The target was the addiction module toxin RelE from Corynebacterium, the toxin of a bacterial toxin–antitoxin pair. The site comprised its N-terminal strand, the helices that follow it and part of a helix near the C-terminus.

Target sequence: MDVWWLTAVLDEFRRLPQGAQQRLGYQLSKVQQGEDPDDWKPMKAIGDGCREIRIHFDDGIARSLYVYLGKDPRYVVPLAAFVKKTGKTPSGIVKTAGRRLAQVKQQMEEYR

Starting 72-residue minibinder: SEQDAIGAVFIYGQILHSEYLAKKKGIDKRPDDQIVNVSPEMTKKFVEAYKEANGDQELLKELLLEVIKEFN

Structure prediction before any mutation:
């Protein structure tokens, strides 16, 4: 599968602690190969095919939101990455991921 | 670990890729809505570049940029 990276999402990954960046990056590389992440849950509030990857690293817990798009699916699209401070994903992150999903879908249609 | 290294190069390669595309367009800052596409073949070559560099960070950056230019 191809991975589509929004600049804003790459900037979120760049700002993560190194251990979180490394482990989330590895999980996404597995997803690109057609494997499931080691630990994930569906995130239907953002959209169908949306998932949350969950990882542990030395200084805490980090998560990334991503979606499968296209036929079979064709694309993996990271939507957010963050260090977890609470038991649930903050609503602001969910809203931002939803906006990014809409943005990606629009660009995908333009480049058919 | 090798998994951590793959994860690191997977992200670092995309940061370099995004900066390369902005520079090629003559843009000082990357647009927030820019999309960078990574194929499975490109990812494979990033991992190969990591292995060839064998811990040399300057060589790693050079090899990753060569891969980016090949696909763009």
């Amino acid at each position: 599968m191809d991975v589509w990276w929004l600049t804003a999402v790459l900037d979120e990954f760049r700002r993560l602690p190194q251990g979180a960046q490394q482990r989330l990056g590895y999980q996404l590389s597995k997803v690109q190969q057609g494997e499931d992440p080691d630990d994930w849950k569906p995130m239907k509030a953002i959209g169908d095919g949306c998932r949350e990857i969950r990882i542990h690293f030395d200084d805490g817990i980090a998560r990334s939101l991503y979606v499968y798009l296209g036929k079979d699916p064709r694309y993996v699209v990271p939507l957010a990455a963050f260090v977890k401070k609470t038991g649930k994903t903050p609503s602001g992150i969910v809203k931002t991921a939803g906006r990014r999903l809409a943005q990606v879908k629009q660009q995908m249609e333009e480049y058919r | 670990s090798e998994q951590d290294a793959i994860g690191a190069v997977f992200i670092y390669g995309q940061i370099l890729h995004s900066e390369y595309l902005a520079k090629k367009k003559g843009i000082d800052k990357r647009p927030d809505d820019q999309i960078v596409n990574v194929s499975p073949e490109m990812t494979k070559k990033f991992v190969e570049a990591y292995k060839e560099a064998n811990g040399d960070q300057e060589l790693l950056k050079e090899l990753l940029l060569e891969v980016i230019k090949e696909f763009n």

All structures here were computed, and every statement about binding came from a predicted interface score rather than a measurement. Each variant carried substitutions in the binder and was compared with the current lead, initially the starting design.

## Position 34

Changing glutamine 34 to aspartate was computed to be favorable, and this variant became the current lead. Both residues hydrogen-bonded to target Thr7 through the loop backbone, so the benefit may have been indirect. Binder Lys29 replaced Arg30 as the salt-bridge partner of target Asp11, Arg30 no longer sat near the like-charged target Arg14, and binder Ile15 reached target Leu10.

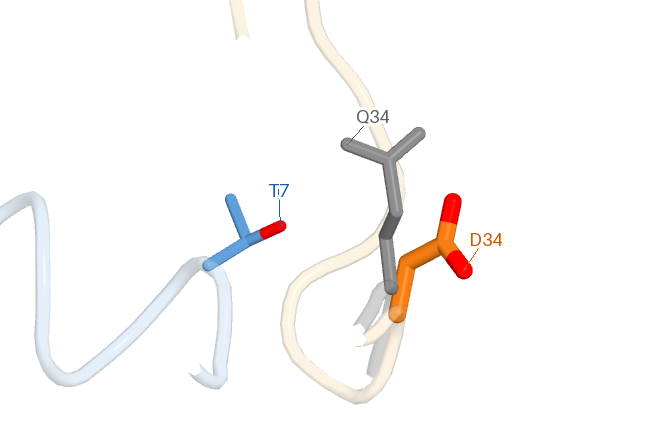
Glutamine 34 to aspartate beside target Thr7, with the old side chain gray, the new one orange and the target blue. In every panel, a dashed line is a polar contact in that particular model; only those that persist from model to model count as bonds in the text.

## Position 7

With glycine 7 to proline, the variant scored below the current lead. Glycine had only grazed the target, whereas proline pressed against target Gln22 and Tyr26, and binder Asp4 lost its salt bridge to target Arg23. Proline lacks a backbone NH and may have distorted the binder's first helix.

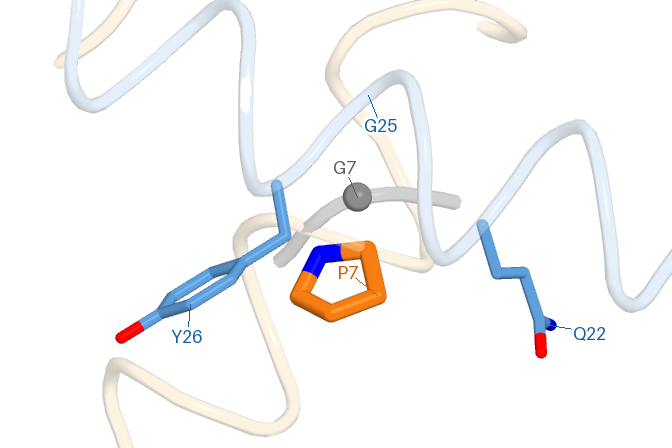
Glycine 7 to proline, with target Gln22, Gly25 and Tyr26.

## Positions 8 and 38

Together, alanine 8 to glycine and valine 38 to alanine were predicted to boost binding, and both were kept. Helix position 8 largely withdrew from target Gln22, while strand position 38 retained its backbone hydrogen bonds to target Val3 and Gln32. Binder Lys29 gained contact with target Thr7, but other contacts disappeared, leaving the gain unexplained and attributable to neither substitution alone.

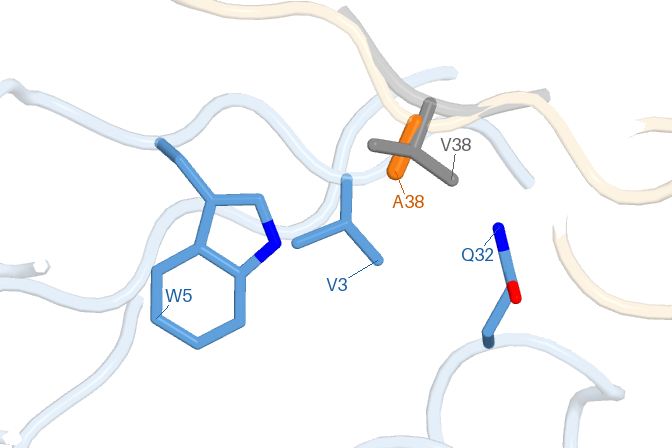
Valine 38 to alanine, with target Val3, Trp5 and Gln32.

## Positions 32 and 38

After aspartate 32 to histidine and alanine 38 to phenylalanine, the modelled interaction got weaker. The phenyl ring added packing against target Val3 and Trp5, but histidine gave up a backbone hydrogen bond to target Thr7 and packing against Ala8. Either a looser loop or too much bulk on the strand could have been responsible.

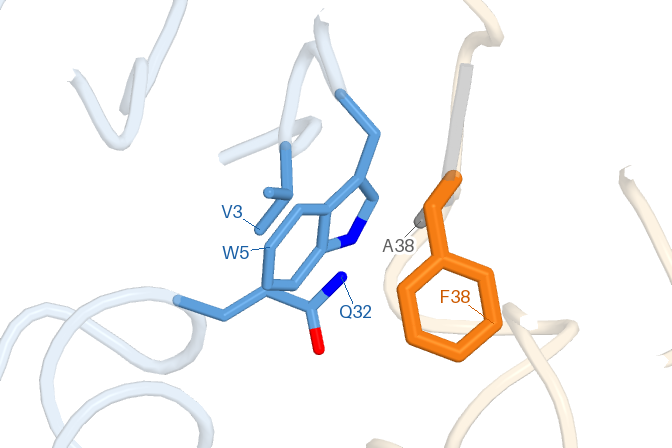
Alanine 38 to phenylalanine, near target Val3, Trp5 and Gln32.

## Positions 14 and 30

The variant with glutamine 14 to serine and arginine 30 to leucine scored above the current lead and replaced it. Serine preserved the helix's contacts with target Trp5 and Leu10 and added a hydrogen bond to Trp5. In the loop, leucine settled against target Thr7, which arginine had scarcely reached. A short hydroxyl side chain may have suited the indole, and leucine the threonine's methyl group, but their contributions were not separated.

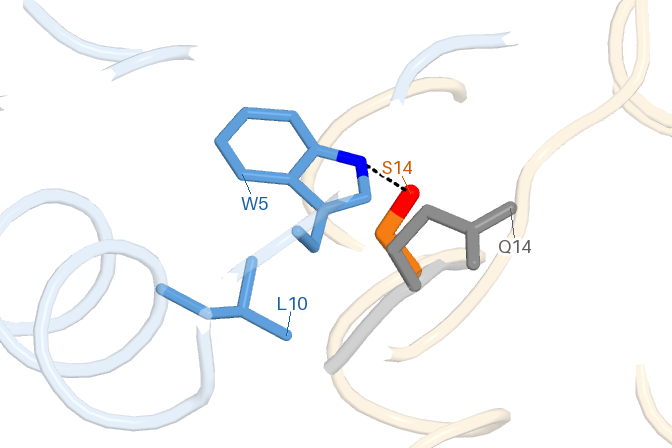
Glutamine 14 to serine, with target Trp5 and Leu10.

## Positions 7 and 11

Glycine 7 to asparagine, combined with isoleucine 11 to arginine, was predicted to diminish binding sharply. Isoleucine had nestled among target Trp5, Phe13, Gln21 and Gly25, while arginine lay against only Gln18 and Gln21. Asparagine leaned on target Gln22, and binder Asp4 again lost its salt bridge. Taking a hydrophobic side chain from an aromatic patch was a likely cost, though crowding at position 7 may have contributed.

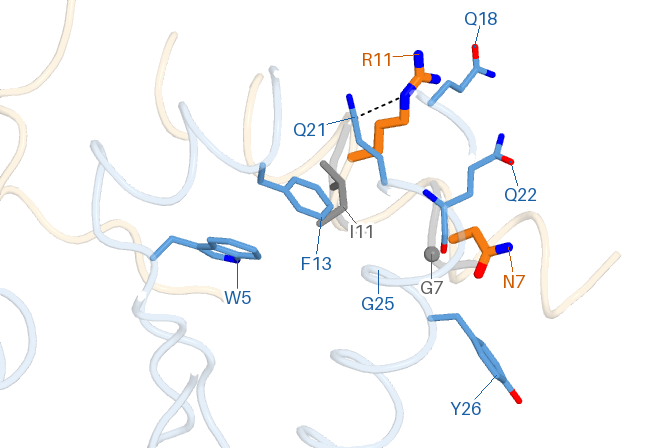
Isoleucine 11 to arginine and glycine 7 to asparagine, with target Trp5, Phe13, Gln18, Gln21 and Gln22.

## Position 15

Isoleucine 15 to leucine left predicted binding about the same and was not adopted. Both isomers rested against target Leu10 and Arg14, suggesting that the exact branching mattered little at this helix position.

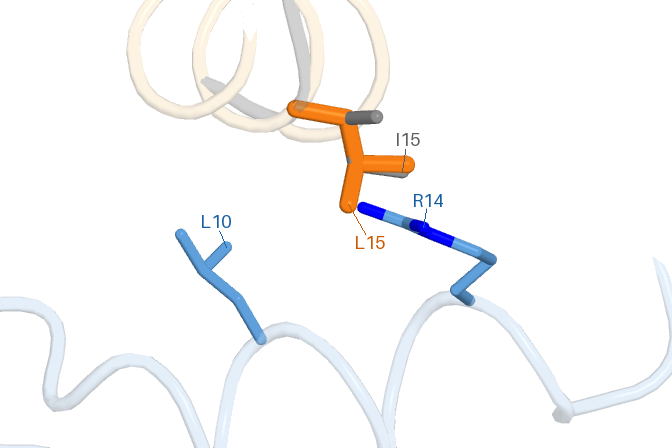
Isoleucine 15 to leucine, beside target Leu10 and Arg14.

## Positions 3 and 34

A variant pairing glutamine 3 to glutamate with aspartate 34 to glutamate scored about level with the current lead, which stayed in place. Position 3 still lay against target Tyr26 despite its new charge. Position 34 held target Thr7 through its backbone, which probably made the longer side chain easy to accept.

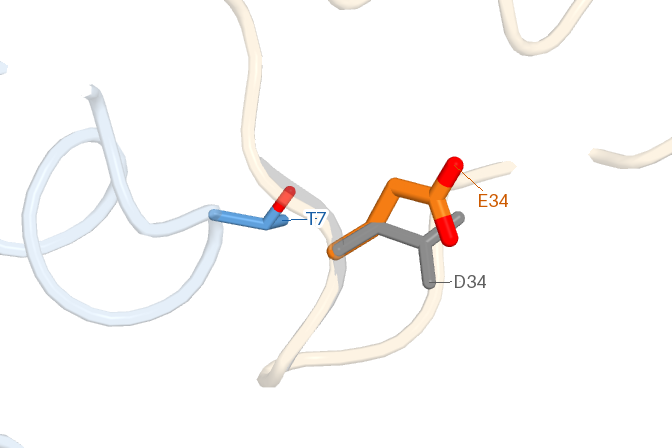
Aspartate 34 to glutamate, next to target Thr7.

## Positions 3 and 33

Glutamine 3 to glutamate plus aspartate 33 to asparagine was expected neither to help nor to hurt, and neither was kept. Contact with target Tyr26 persisted. Loop position 33 traded a hydrogen bond to target Gln103 for simple packing, while its backbone still bonded to target Gln107.

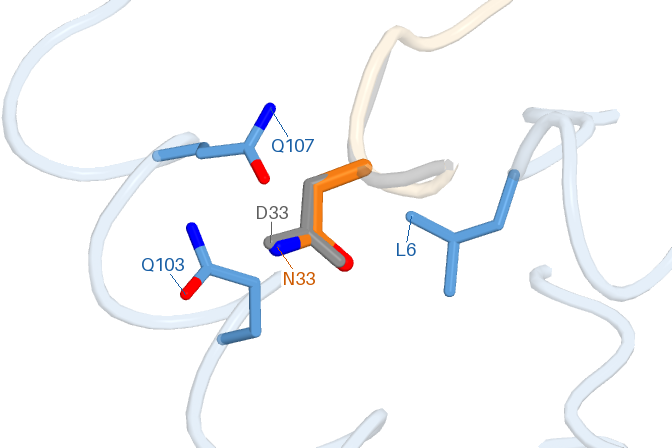
Aspartate 33 to asparagine, with target Leu6, Gln103 and Gln107.

## Position 36

Valine 36 to leucine was computed to be roughly neutral, so valine stayed. Leucine maintained the strand's backbone pairing with target Trp5 and added packing against it. Binder Phe10 meanwhile lost contact with target Ser29, which may have offset any gain.

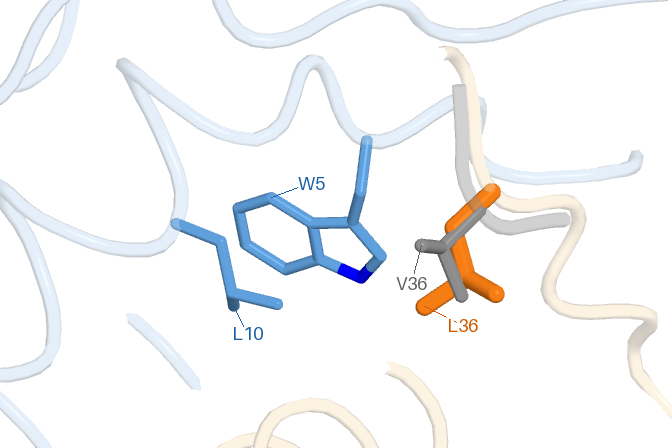
Valine 36 to leucine, near target Trp5 and Leu10.

## Positions 33 and 34

Combining aspartate 33 to asparagine with aspartate 34 to glutamate hardly altered the modelled interaction, and the current lead stood. Backbone hydrogen bonds to target Gln107 and Thr7 survived. The hydrogen bond to target Gln103 vanished again, suggesting that it was dispensable.

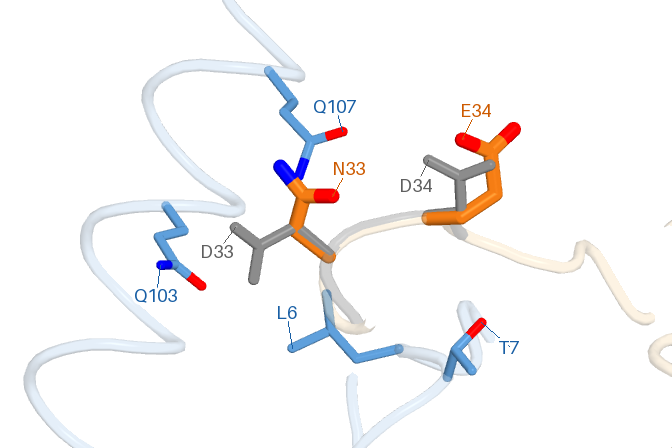
Aspartate 34 to glutamate and aspartate 33 to asparagine, with target Leu6, Thr7, Gln103 and Gln107.

## Position 4

Aspartate 4 to asparagine scored much like the current lead and was set aside. The neutral amide still touched target Gln22 but could not form the salt bridge with Arg23. Losing that bridge therefore probably did not, by itself, explain the poorer variants involving position 7.

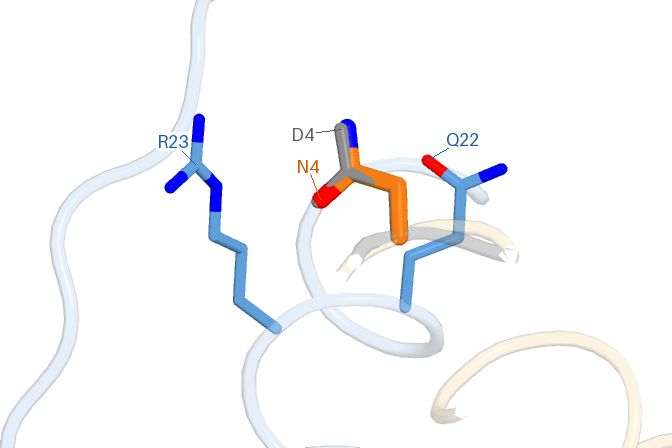
Aspartate 4 to asparagine, beside target Gln22 and Arg23.

## Position 32

With aspartate 32 to isoleucine, predicted binding barely moved, and aspartate was retained. Isoleucine removed a negative charge near target Asp11 but lost the backbone bond to Thr7 and the packing against Ala8, effects that may have cancelled. Histidine had lost the same contacts, which hinted that binder Phe38 was the liability in that earlier pair.

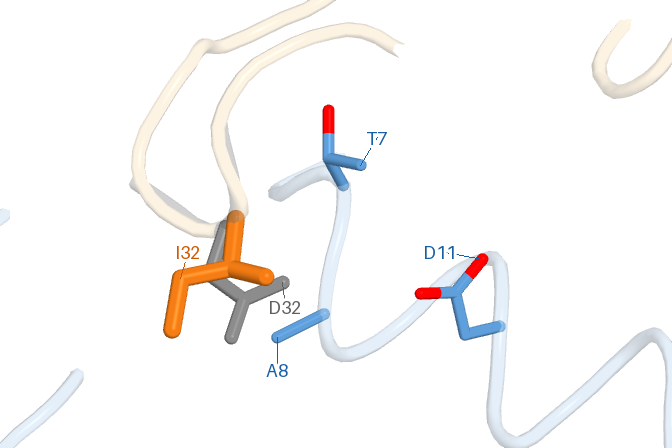
Aspartate 32 to isoleucine, with target Thr7, Ala8 and Asp11.

## Position 35

Isoleucine 35 to phenylalanine made little computed difference and was not carried forward. The ring kept this strand position's contacts with target Trp4, Val104 and Gln107 and also reached Leu6. Possibly in exchange, hydrogen bonds were lost from binder Asp32 to target Thr7 and from binder Asn37 to target Trp4.

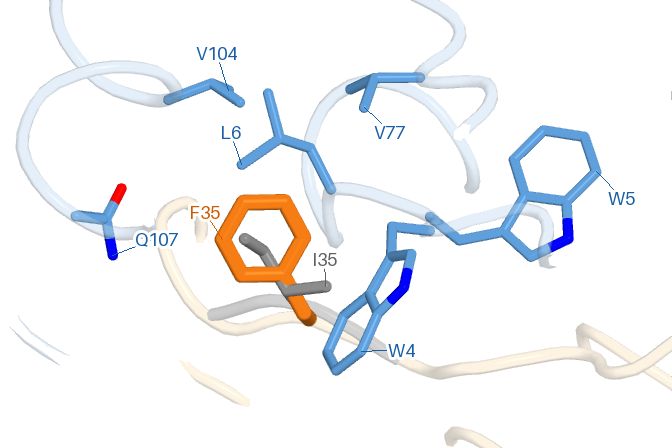
Isoleucine 35 to phenylalanine, among target Trp4, Leu6, Val104 and Gln107.

## Position 38

Trimming alanine 38 to glycine gave a variant that scored on a par with the current lead without displacing it. The hydrogen bonds to target Val3 and Gln32 needed only backbone atoms and remained, so the methyl group appeared to add little.

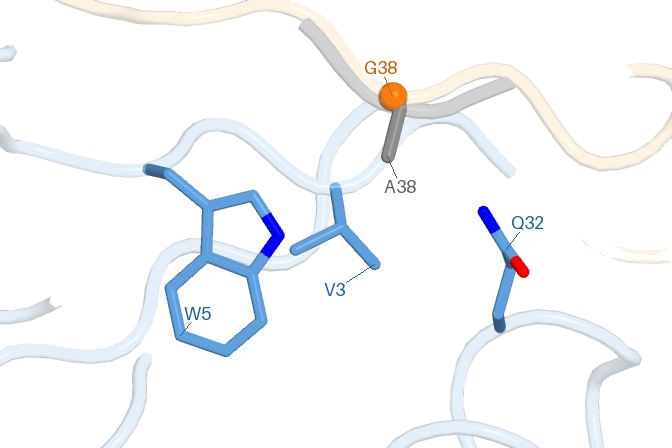
Alanine 38 to glycine, with target Val3, Trp5 and Gln32.

## Positions 15 and 38

Isoleucine 15 to methionine with alanine 38 to valine was predicted to leave binding essentially unchanged, and the pair was dropped. Methionine covered target Leu10 and Arg14 as isoleucine had, and valine kept the backbone bonds, although binder Phe10 lost contact with target Leu28 and Ser29. This cautioned against crediting the earlier gain to binder Ala38 alone.

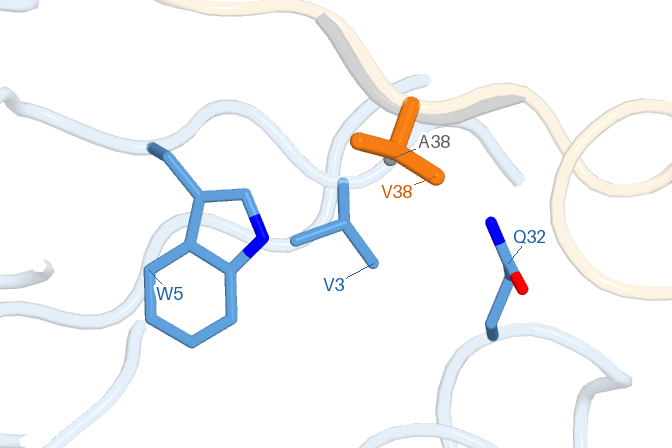
Alanine 38 to valine, near target Val3, Trp5 and Gln32.

## Positions 32 and 34

After aspartate 32 to threonine and aspartate 34 to serine, the modelled interaction was about as strong as before, and neither was adopted. Threonine removed the like charge near target Asp11 but kept only the backbone bond to Ala8. Serine added a hydrogen bond to target Thr7, with no evident net benefit.

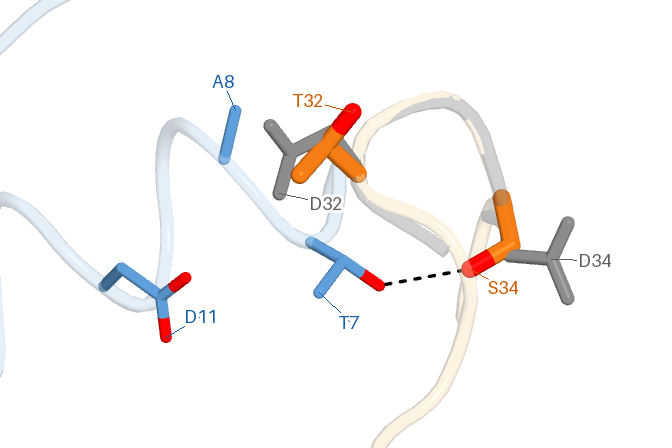
Aspartate 32 to threonine and aspartate 34 to serine, with target Thr7, Ala8 and Asp11.

## Overall ranking and interface preferences

The best design was the variant that introduced Ser14 and Leu30, which also carried Gly8, Asp34 and Ala38. It scored far above the start, and its interface was predicted with confidence.

Final sequence: SEQDAIGGVFIYGSILHSEYLAKKKGIDKLPDDDIVNASPEMTKKFVEAYKEANGDQELLKELLLEVIKEFN

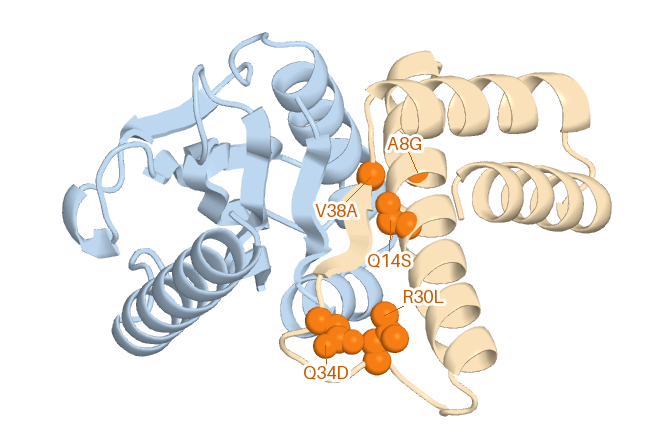
The final complex, with the target pale blue, the binder pale orange and side chains that differ from the start as orange spheres.

The predictions favored a binder that engaged target Trp5 with both a helix and a strand. On the binder's helix, this meant hydrophobic Phe10 and Ile11, with small, polar Ser14 supplying a hydrogen bond, although Phe10 was never varied and the other two changed only in pairs. Position 15 accepted several medium-sized hydrophobic side chains over target Leu10 and Arg14.

Along the binder's loop and strand, positions 32, 34, 36 and 38 held the target mainly through backbone hydrogen bonds and tolerated various side chains. Aspartate was preferred to glutamine at 34, with glutamate and serine comparable in paired variants. The best design also had hydrophobic residues at 30 and 35, and Lys29 facing target Asp11. Extra bulk at 35 or 36 brought no predicted gain.

The predictions favored keeping glycine at binder position 7 and a modest side chain at 38. They argued against proline at 7 and, on the evidence of paired substitutions, against phenylalanine at 38 and especially arginine in place of the hydrophobic side chain at 11.